Target, the DUF5580 domain-containing protein from Xenopus laevis: MCQPQRNIRPASEPVLHHSKQSSSIDQETWIDRFKKLENALQLCQIENSGMVEKEKAKCLIHNYNLIYNLSISPVKITEALQKFSSGQNAQLDPILLYLKEL

Starting antibody Fv, with VH and VL each numbered sequentially: VH: QVQLVQSGAEVKKPGASVKVSCKASGYTYEYDLITWVRQAPGQGLEWMGWIFYNTDLTNYAQRLQGRVTMTTDTSTSTAYMELRSLRSDDTAVYYCARRKATYSESSRTLPEPWGQGTLVTVSS VL: DIQMTQSPSSLSASVGDRVTITCRASQSISDELNWYQQKPGKAPKLLISAASYLVSGVPSRFSGSGSGTDFTLTISSLQPDDFATYYCQQLDSPPRTFGQGTKLEIK

Predicted structure:
Amino acid sequence: MCQPQRNIRPASEPVLHHSKQSSSIDQETWIDRFKKLENALQLCQIENSGMVEKEKAKCLIHNYNLIYNLSISPVKITEALQKFSSGQNAQLDPILLYLKEL
Amino acid sequence: QVQLVQSGAEVKKPGASVKVSCKASGYTYEYDLITWVRQAPGQGLEWMGWIFYNTDLTNYAQRLQGRVTMTTDTSTSTAYMELRSLRSDDTAVYYCARRKATYSESSRTLPEPWGQGTLVTVSS
Amino acid sequence: DIQMTQSPSSLSASVGDRVTITCRASQSISDELNWYQQKPGKAPKLLISAASYLVSGVPSRFSGSGSGTDFTLTISSLQPDDFATYYCQQLDSPPRTFGQGTKLEIK
């Protein structure tokens, strides 16, 4: 499920308030962009188990990080996948919570 | 029913360390988010940081970085917060709070259990 | 750090009153805001998460609203059990700062 997605600005970077003053009512917040990642991972979970294949999760998280400009450190993504996994599968909810709470 | 029980009050001298425990009663959760918050007497609440239970993944408030260590012990379902190089302005009640690692719409309505608080007094 | 400014710092009200407490963030935090109630000698209790989601077991007279920088906690009909100090907390970015609190006293 490693697919390129739309390019958006990261919410965790310093963003000039005046760039938001371009008056785009439709401009997505960082949390709105992060929800795209959440939804993609939810769709890839194994039979509603709350588990996702670890390599698929890795690919999705890195791709969405780039496409939606989430500005999550690649080292932190690697740590999450190592700490919240059992064998070849990763636990979806703690990974998402960790990445959001950074 | 989830209950968090913290260790008892402590009196310390400046320069010492304190280690506060926070034990979950009646169950274990694999990856709960454990947050530490303190409150100086008559003052508001100060976020100290968090740790994911059963991991070494932490995030500390910048002003405490270098003095604080948070750990967990899965065999006893206990979280720990150690504060070193104590100063008189570290006198506070220290709280732990534990949030289940869920990421659904319904998680927004989940209660957040807190420990009863641990008074740490730092005096010369 | 994101500063959270509550107002008023204290207020007196009677049982049955409608009470409104506000919280302002120094920058946008989307809906990443919690409301807590704290009684003397007790731990804080979570009332509202994500600005507007009523936590299970909290009386329905409590409600929250707002997004961005301006947030409101409302108690629609004040009860004796509601006399406490109320705190907002932003969860948008570390440090997860609290407001300074609003003390609600019985008139």
């Amino acid at each position: 499920m490693c697919q390129p997605q739309r390019n958006i600005r990261p919410a965790s970077e310093p963003v000039l308030h005046h760039s938001k003053q371009s008056s785009s009512i439709d401009q997505e917040t960082w949390i709105d962009r992060f929800k795209k990642l959440e939804n993609a991972l939810q769709l890839c979970q194994i039979e509603n188990s709350g588990m996702v294949e670890k390599e698929k999760a890795k690919c999705l998280i890195h791709n969405y990080n780039l496409i939606y400009n989430l500005s999550i450190s690649p080292v932190k993504i690697t740590e999450a996948l190592q700490k919240f996994s059992s064998g070849q599968n990763a636990q979806l909810d703690p990974i998402l919570l960790y990445l959001k709470e950074l | 029913q989830v209950q968090l029980v913290q260790s008892g009050a402590e009196v310390k001298k400046p320069g010492a360390s304190v280690k506060v425990s926070c034990k979950a009663s009646g169950y274990t959760y694999e990856y709960d988010l454990i947050t530490w918050v303190r409150q100086a007497p008559g003052q508001g609440l100060e976020w100290m940081g968090w740790i994911f239970y059963n991991t070494d993944l932490t995030n500390y408030a910048q002003r405490l970085q270098g003095r604080v260590t948070m750990t967990t012990d899965t065999s006893t379902s206990t979280a720990y917060m150690e504060l070193r190089s104590l100063r008189s302005d570290d006198t506070a009640v220290y709280y732990c709070a534990r949030r289940k690692a869920t990421y659904s719409e319904s998680s927004r309505t989940l209660p957040e259990p807190w420990g009863q608080g641990t008074l740490v007094t730092v005096s010369s | 750090d994101i500063q959270m400014t509550q107002s008023p710092s204290s207020l007196s009200a009677s049982v049955g009153d409608r009470v409104t407490i506000t919280c302002r963030a120094s920058q946008s935090i989307s809906d990443e805001l919690n409301w807590y109630q704290q009684k003397p000698g007790k731990a804080p209790k979570l009332l509202i998460s994500a600005a507007s989601y009523l936590v299970s077991g909290v009386p329905s007279r409590f409600s929250g609203s707002g997004s961005g920088t301006d947030f409101t906690l409302t108690i629609s009909s004040l009860q004796p059990d509601d006399f406490a100090t109320y705190y907002c907390q932003q969860l948008d970015s570390p440090p997860r700062t609290f407001g300074q609190g609003t003390k609600l006293e019985i008139k």

All structures and binding outcomes described here were computed, and none was measured.

## Candidate 1

VH Y31F with VH T102L scored above the starting design and became the incumbent. In CDR-H1, phenylalanine kept the ring contacts with target F84, Q91 and P94 but gave up tyrosine's hydrogen bond to the target K83 backbone, suggesting that the hydroxyl was dispensable. VH 102, in CDR-H3, only grazed target D93 before and after. These contacts did not explain the gain.

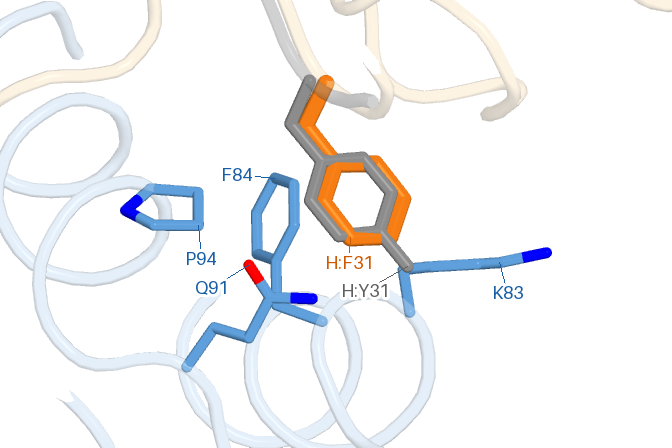
VH Y31F beside target K83, F84, Q91 and P94, with the old side chain gray, the new one orange and target residues blue. Throughout, dashed lines are the polar contacts of just the one model drawn; only those that persist from model to model count as bonds in the text.

## Candidate 2

With VH E30S and VH A101Y, predicted affinity decreased sharply. Serine lost the glutamate's hydrogen bond to target Q91, and the CDR-H3 tyrosine lay against target D93, whereas alanine had met target P94. The pose shifted and contacts with target E38, E101 and L102 were lost elsewhere, possibly because the ring needed more room than the site offered.

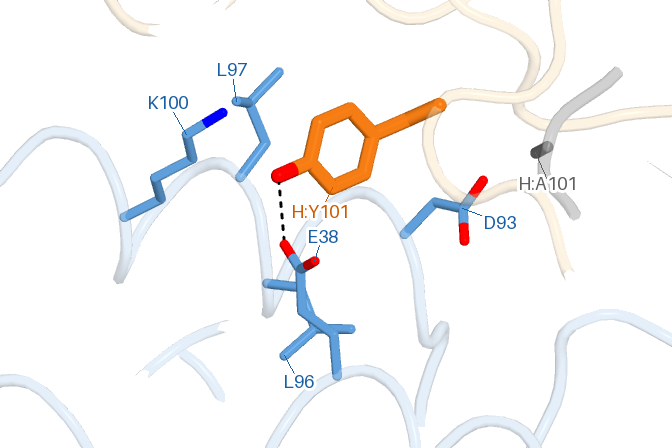
VH A101Y near target D93, L96 and L97, with the old binder superposed on the new pose.

## Candidate 3

VH S104G plus VL L91G gave a better predicted binder, and both substitutions were carried forward. VH 104 had no stable target contact in either form. In CDR-L3, leucine had also lacked one, but glycine formed a backbone hydrogen bond to target K100. Removing the side chain may have let the main chain approach the lysine.

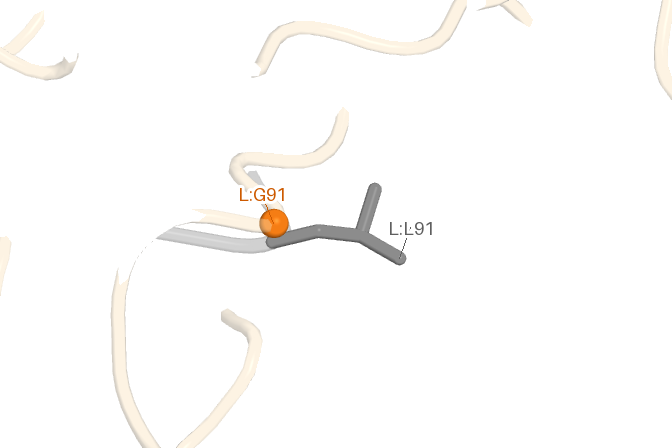
VL L91G, with no target residue near enough to be drawn.

## Candidate 4

Predicted affinity increased with VH L33M and VL D92Y, making this candidate the incumbent. Methionine in CDR-H1 settled against target E101, which leucine had only brushed. In CDR-L3, tyrosine replaced an unengaged aspartate, lay against target K20 and I31, and hydrogen-bonded with K20 in interactions involving the backbone of each. Both substitutions added contact, so neither could be given sole credit.

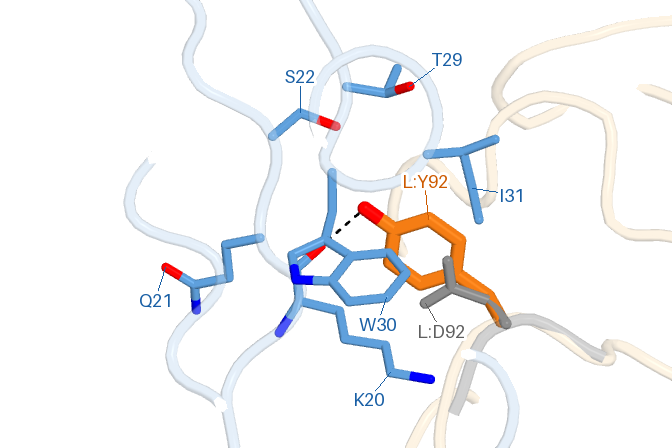
VL D92Y among target K20, Q21, S22, T29, W30 and I31.

## Candidate 5

The candidate carrying VH Y103W and VL E32V was predicted to bind worse than the incumbent. Tryptophan kept the CDR-H3 tyrosine's contacts, reached target F34 and added hydrogen bonds to target E38 and D93. Valine in CDR-L1 still met target I31 but could not retain the salt bridge to target K100. Losing that charge pair may have outweighed the added contacts.

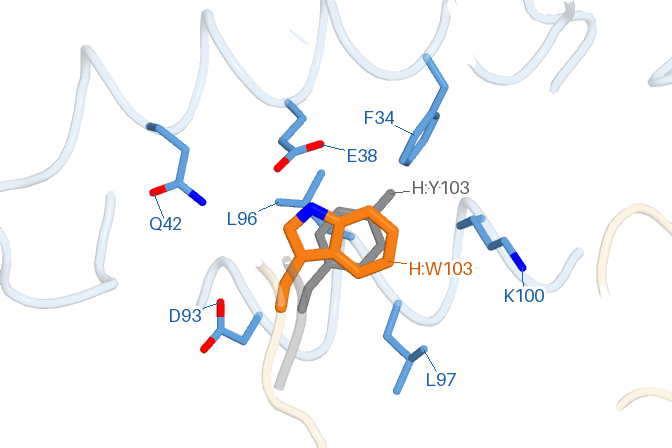
VH Y103W with target F34, E38, D93, L96, L97 and K100.

## Candidate 6

VL G91L and VL Y92P together scored below the incumbent. Restoring leucine at VL 91 came with loss of the backbone hydrogen bond to target K100, mirroring candidate 3. Proline, which has no backbone NH to donate, lost the tyrosine's bonds with target K20 and only skimmed I31. Either change could have disturbed the fit of CDR-L3.

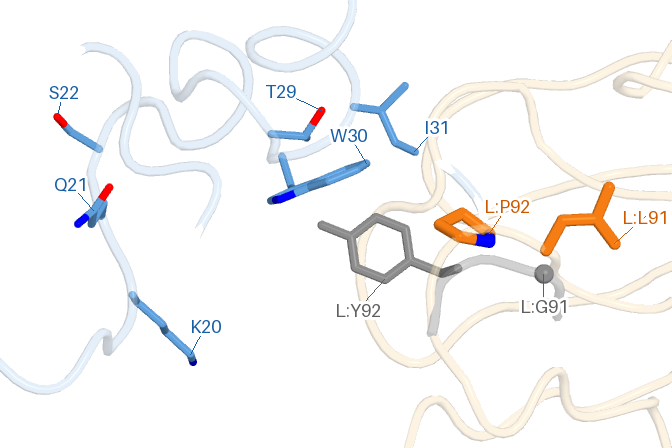
VL G91L and Y92P near target K20, W30 and I31.

## Candidate 7

VH A101V with VL Y92M was less likely to bind, by the model. Valine rested on target P94 as alanine had, while methionine gave up target K20 for glancing contacts with T29, W30, I31 and K100. VH E30 and F31 also disengaged from target Q91, so the losses spanned both chains.

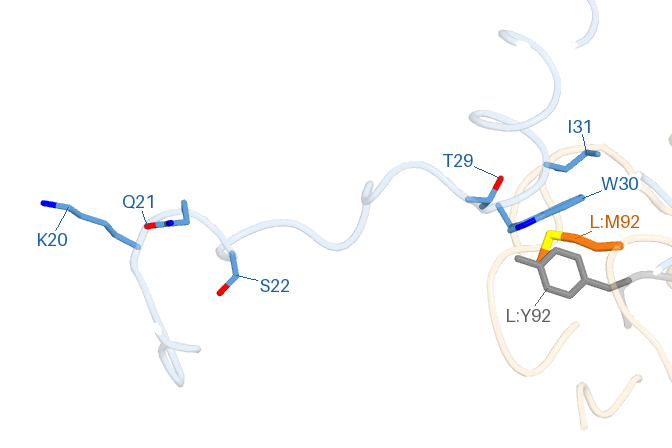
VL Y92M near target K20, T29, W30 and I31.

## Candidate 8

VL Y92G and VL S93G left predicted affinity about the same, and the incumbent stayed. Both positions lost contact with target K20. Elsewhere, VH M33 gained target L97, VH W50 and N59 took over from VL R96 in bonding to the target E101 backbone, and VL R96 no longer lay near the like-charged target K20. These changes may have compensated for the missing tyrosine.

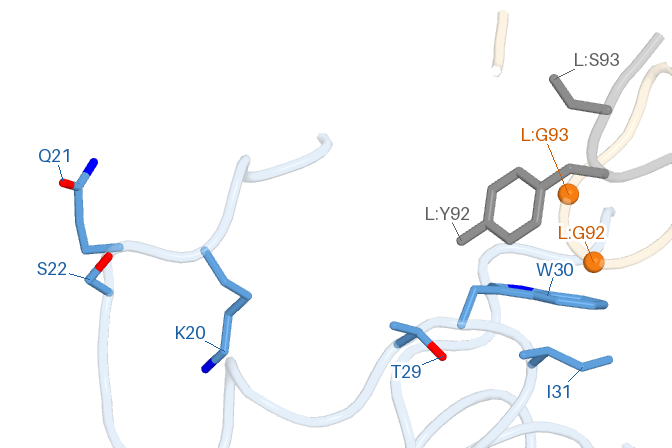
VL Y92G and S93G beside target K20, W30 and I31.

## Candidate 9

VH A101P plus VL S28A scored about level with the incumbent and was not adopted. Proline preserved the contact with target P94, suggesting that a compact ring could stand in for alanine. VL 28, in CDR-L1, stayed at the fringe of the interface near target S22.

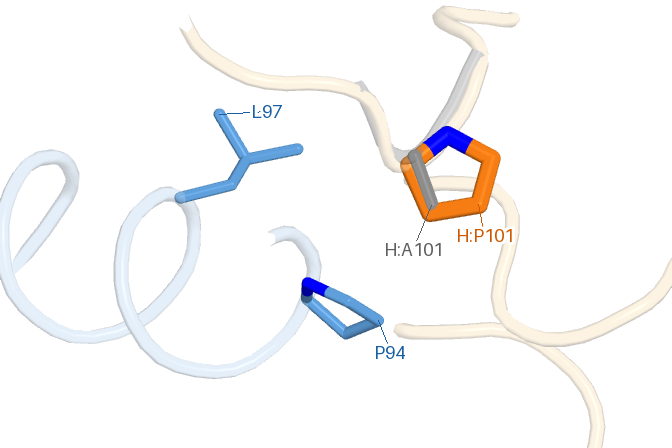
VH A101P with target P94 and L97.

## Candidate 10

VH L57A and VH E105S produced a much poorer predicted binder. Leucine in CDR-H2 had spanned target E79, K83, F84 and Y98, whereas alanine reached only K83 and Y98. VL Y92 also lost its backbone hydrogen bond to target K20. Since VH 105 had no lasting contact in either form, reduced hydrophobic packing at VH 57 was the likelier cause.

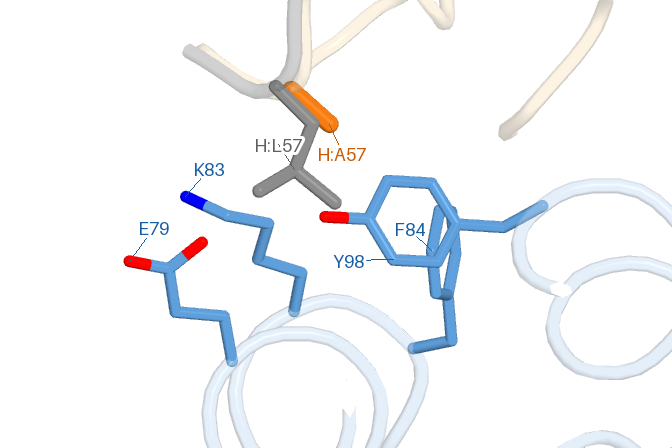
VH L57A facing target E79, K83, F84 and Y98.

## Candidate 11

Predicted affinity decreased with VH W50Y and VL Y92R. Tyrosine in CDR-H2 hydrogen-bonded to target E101 but lacked tryptophan's reach to Y98 and L102. Arginine lost the contacts with target K20, perhaps suiting that positively charged neighborhood poorly. The salt bridge from VH R99 to target E101 and the bond from VL G91 to target K100 also disappeared, although packing grew around target K83 and F84.

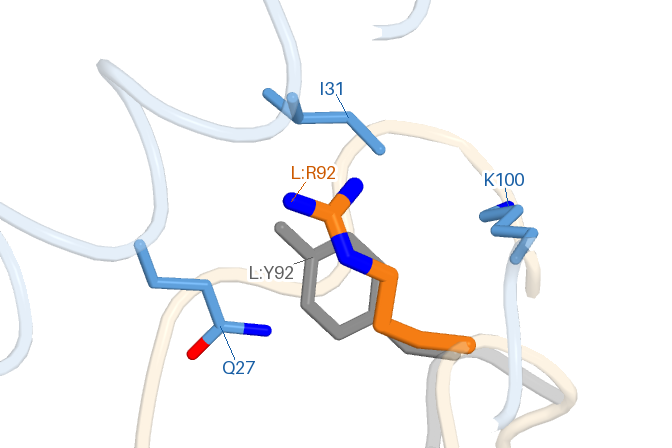
VL Y92R near target Q27, I31 and K100, with the old binder superposed on the new pose.

## Candidate 12

VH Y103T combined with VL E32Y scored below the incumbent. Threonine hydrogen-bonded to target Q42 and D93 and kept L96 and L97, but no longer reached E38 or K100. The VL tyrosine lay against target I31 and K100 without the salt bridge, and the backbone bonds from VL G91 and Y92 were lost. As in candidate 5, new hydrogen bonds apparently did not make up for the losses.

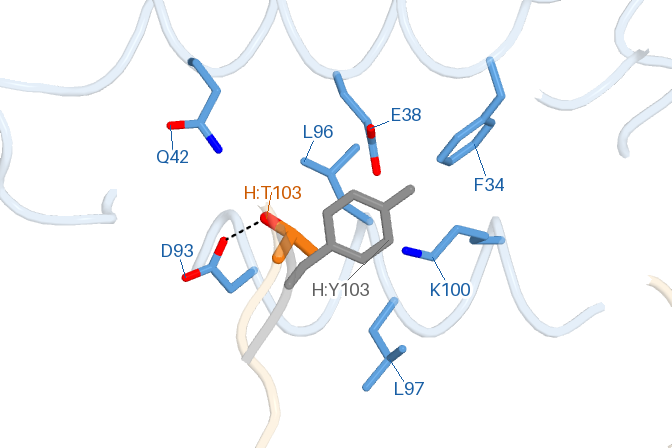
VH Y103T with target E38, Q42, D93, L96, L97 and K100.

## Candidate 13

With VH F52S and VH A101L, the Fv was far less likely to bind, by the model. No reliable pose emerged, so the new contacts could not be read. Phenylalanine in CDR-H2 had covered target F84, L97 and Y98, a hydrophobic patch ill suited to a small polar serine. Leucine may also have crowded target P94.

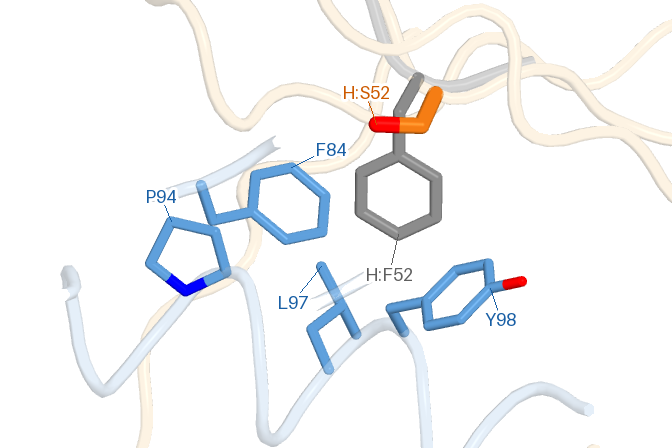
VH F52S near target F84, P94, L97 and Y98, with the variant placed on the incumbent's pose.

## Candidate 14

VH L57A and VH A101P were together predicted to bind worse. Alanine again lost target E79 and F84, while proline kept target P94. Hydrogen bonds from VH E30 to target Q91 and from the VL Y92 backbone to target K20 also went. Because proline had been tolerated in candidate 9, the shortened VH 57 was the more probable cause.

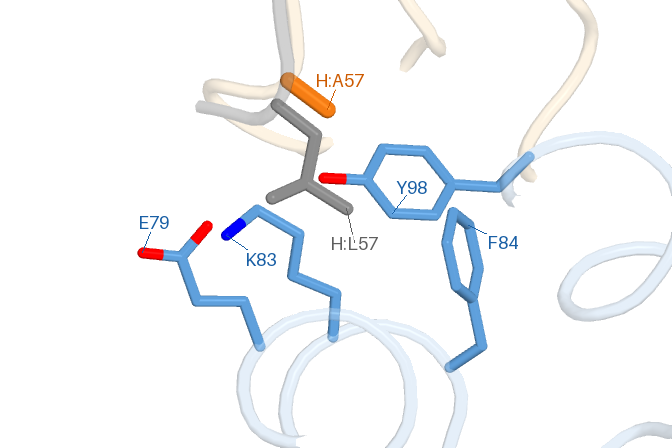
VH L57A beside target E79, K83, F84 and Y98.

## Candidate 15

The adjacent substitutions VH A101H and VH L102H gave a poorer predicted binder. VH H101 kept target P94 and added D93, while VH H102 remained peripheral and VH W50 lost target L102. A larger polar ring may have fitted poorly at VH 101, although the contacts offered no clear explanation.

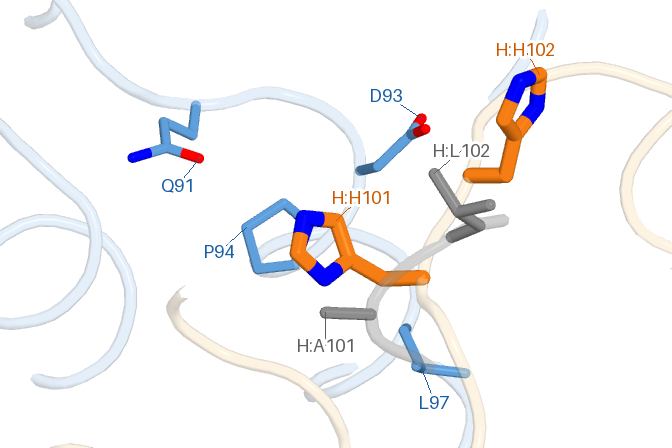
VH A101H and L102H with target Q91, D93, P94 and L97.

## Candidate 16

VH F31N with VL E32R scored far below the incumbent. Asparagine kept only a faint contact with target P94, where phenylalanine had also covered F84 and Q91. Arginine reversed the charge that had paired with target K100. The pose moved, and hydrogen bonds to target Q91, K100 and K20 were lost. Both the missing ring and charge repulsion plausibly contributed.

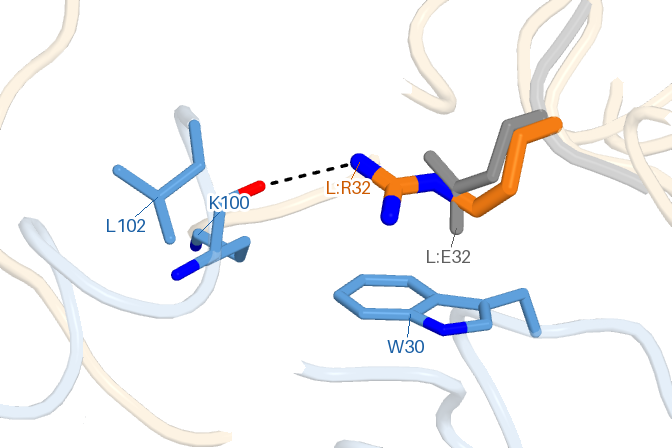
VL E32R near target W30, K100 and L102, with the old binder superposed on the new pose.

## Candidate 17

VH T55S and VH L57V decreased predicted affinity greatly. The local CDR-H2 contacts did not account for this, as valine retained leucine's partners and serine engaged target K83 and F84 more closely than threonine had. However, VH D56 lost its salt bridge to target K83, and hydrogen bonds to target Q91 and K20 were lost farther away, suggesting an indirect effect.

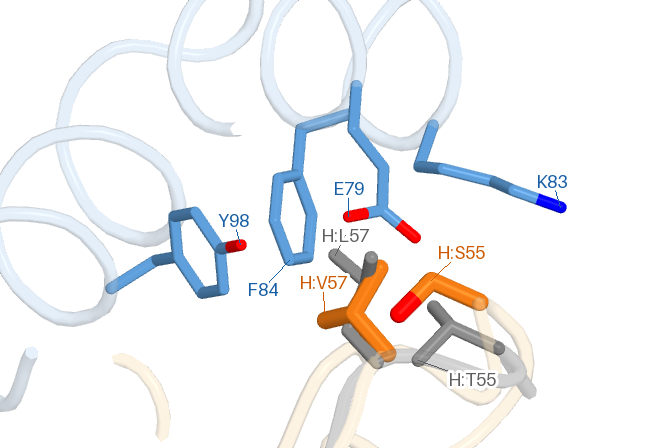
VH T55S and L57V with target E79, K83, F84 and Y98.

## Candidate 18

VH E30K plus VH A101P was predicted to bind about as well as the incumbent, which was retained. Lysine lost the hydrogen bond to target Q91, proline kept target P94, and VL R96 came near the like-charged target K100. The Q91 bond thus appeared dispensable, pointing to VH A101Y as the likelier problem in candidate 2.

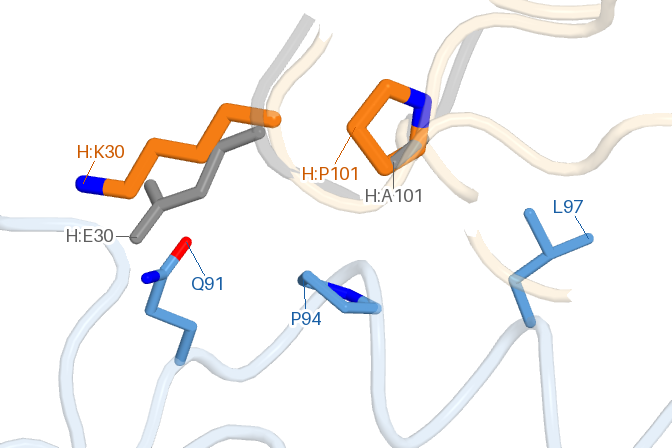
VH E30K and A101P near target Q91, P94 and L97.

## Final design and target preferences

Candidate 4 was the best design overall and a far better predicted binder than the start, with a confidently modelled interface. It carried VH Y31F, L33M, T102L and S104G, and VL L91G and D92Y.

Final sequence: VH: QVQLVQSGAEVKKPGASVKVSCKASGYTYEFDMITWVRQAPGQGLEWMGWIFYNTDLTNYAQRLQGRVTMTTDTSTSTAYMELRSLRSDDTAVYYCARRKALYGESSRTLPEPWGQGTLVTVSS VL: DIQMTQSPSSLSASVGDRVTITCRASQSISDELNWYQQKPGKAPKLLISAASYLVSGVPSRFSGSGSGTDFTLTISSLQPDDFATYYCQQGYSPPRTFGQGTKLEIK

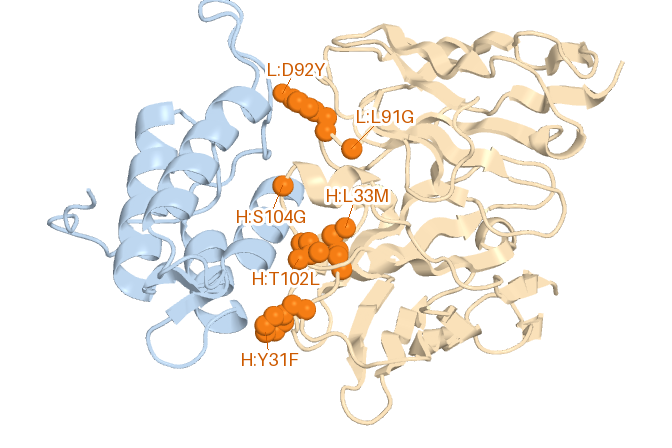
The final complex, with the target pale blue, the binder pale orange and side chains that differ from the start as orange spheres.

Substitutions were tested in pairs, so preferences at single positions remained inferences. The predictions favored large hydrophobic side chains over target F84, P94, L97 and Y98: aromatic rings at VH F31, W50, F52 and Y103, and leucine at VH 57. Beside target P94, they favored a compact alanine or proline at VH 101.

Around this core, they favored complementary charges, with VL E32 facing target K100, VH D56 facing target K83, and VH R99 and VL R96 facing target E101, which VH M33 also contacted. Glycine at VL 91 suited a backbone bond to target K100. Tyrosine at VL 92 engaged target K20 and I31, although glycines at VL 92 and 93 scored similarly.

The predictions disfavored candidates that shortened VH L57, placed smaller polar residues at VH 31, 50, 52 or 103, removed the negative charge at VL 32, or put valine or larger residues at VH 101. Proline, methionine and arginine at VL 92 likewise appeared only in poorer predicted binders.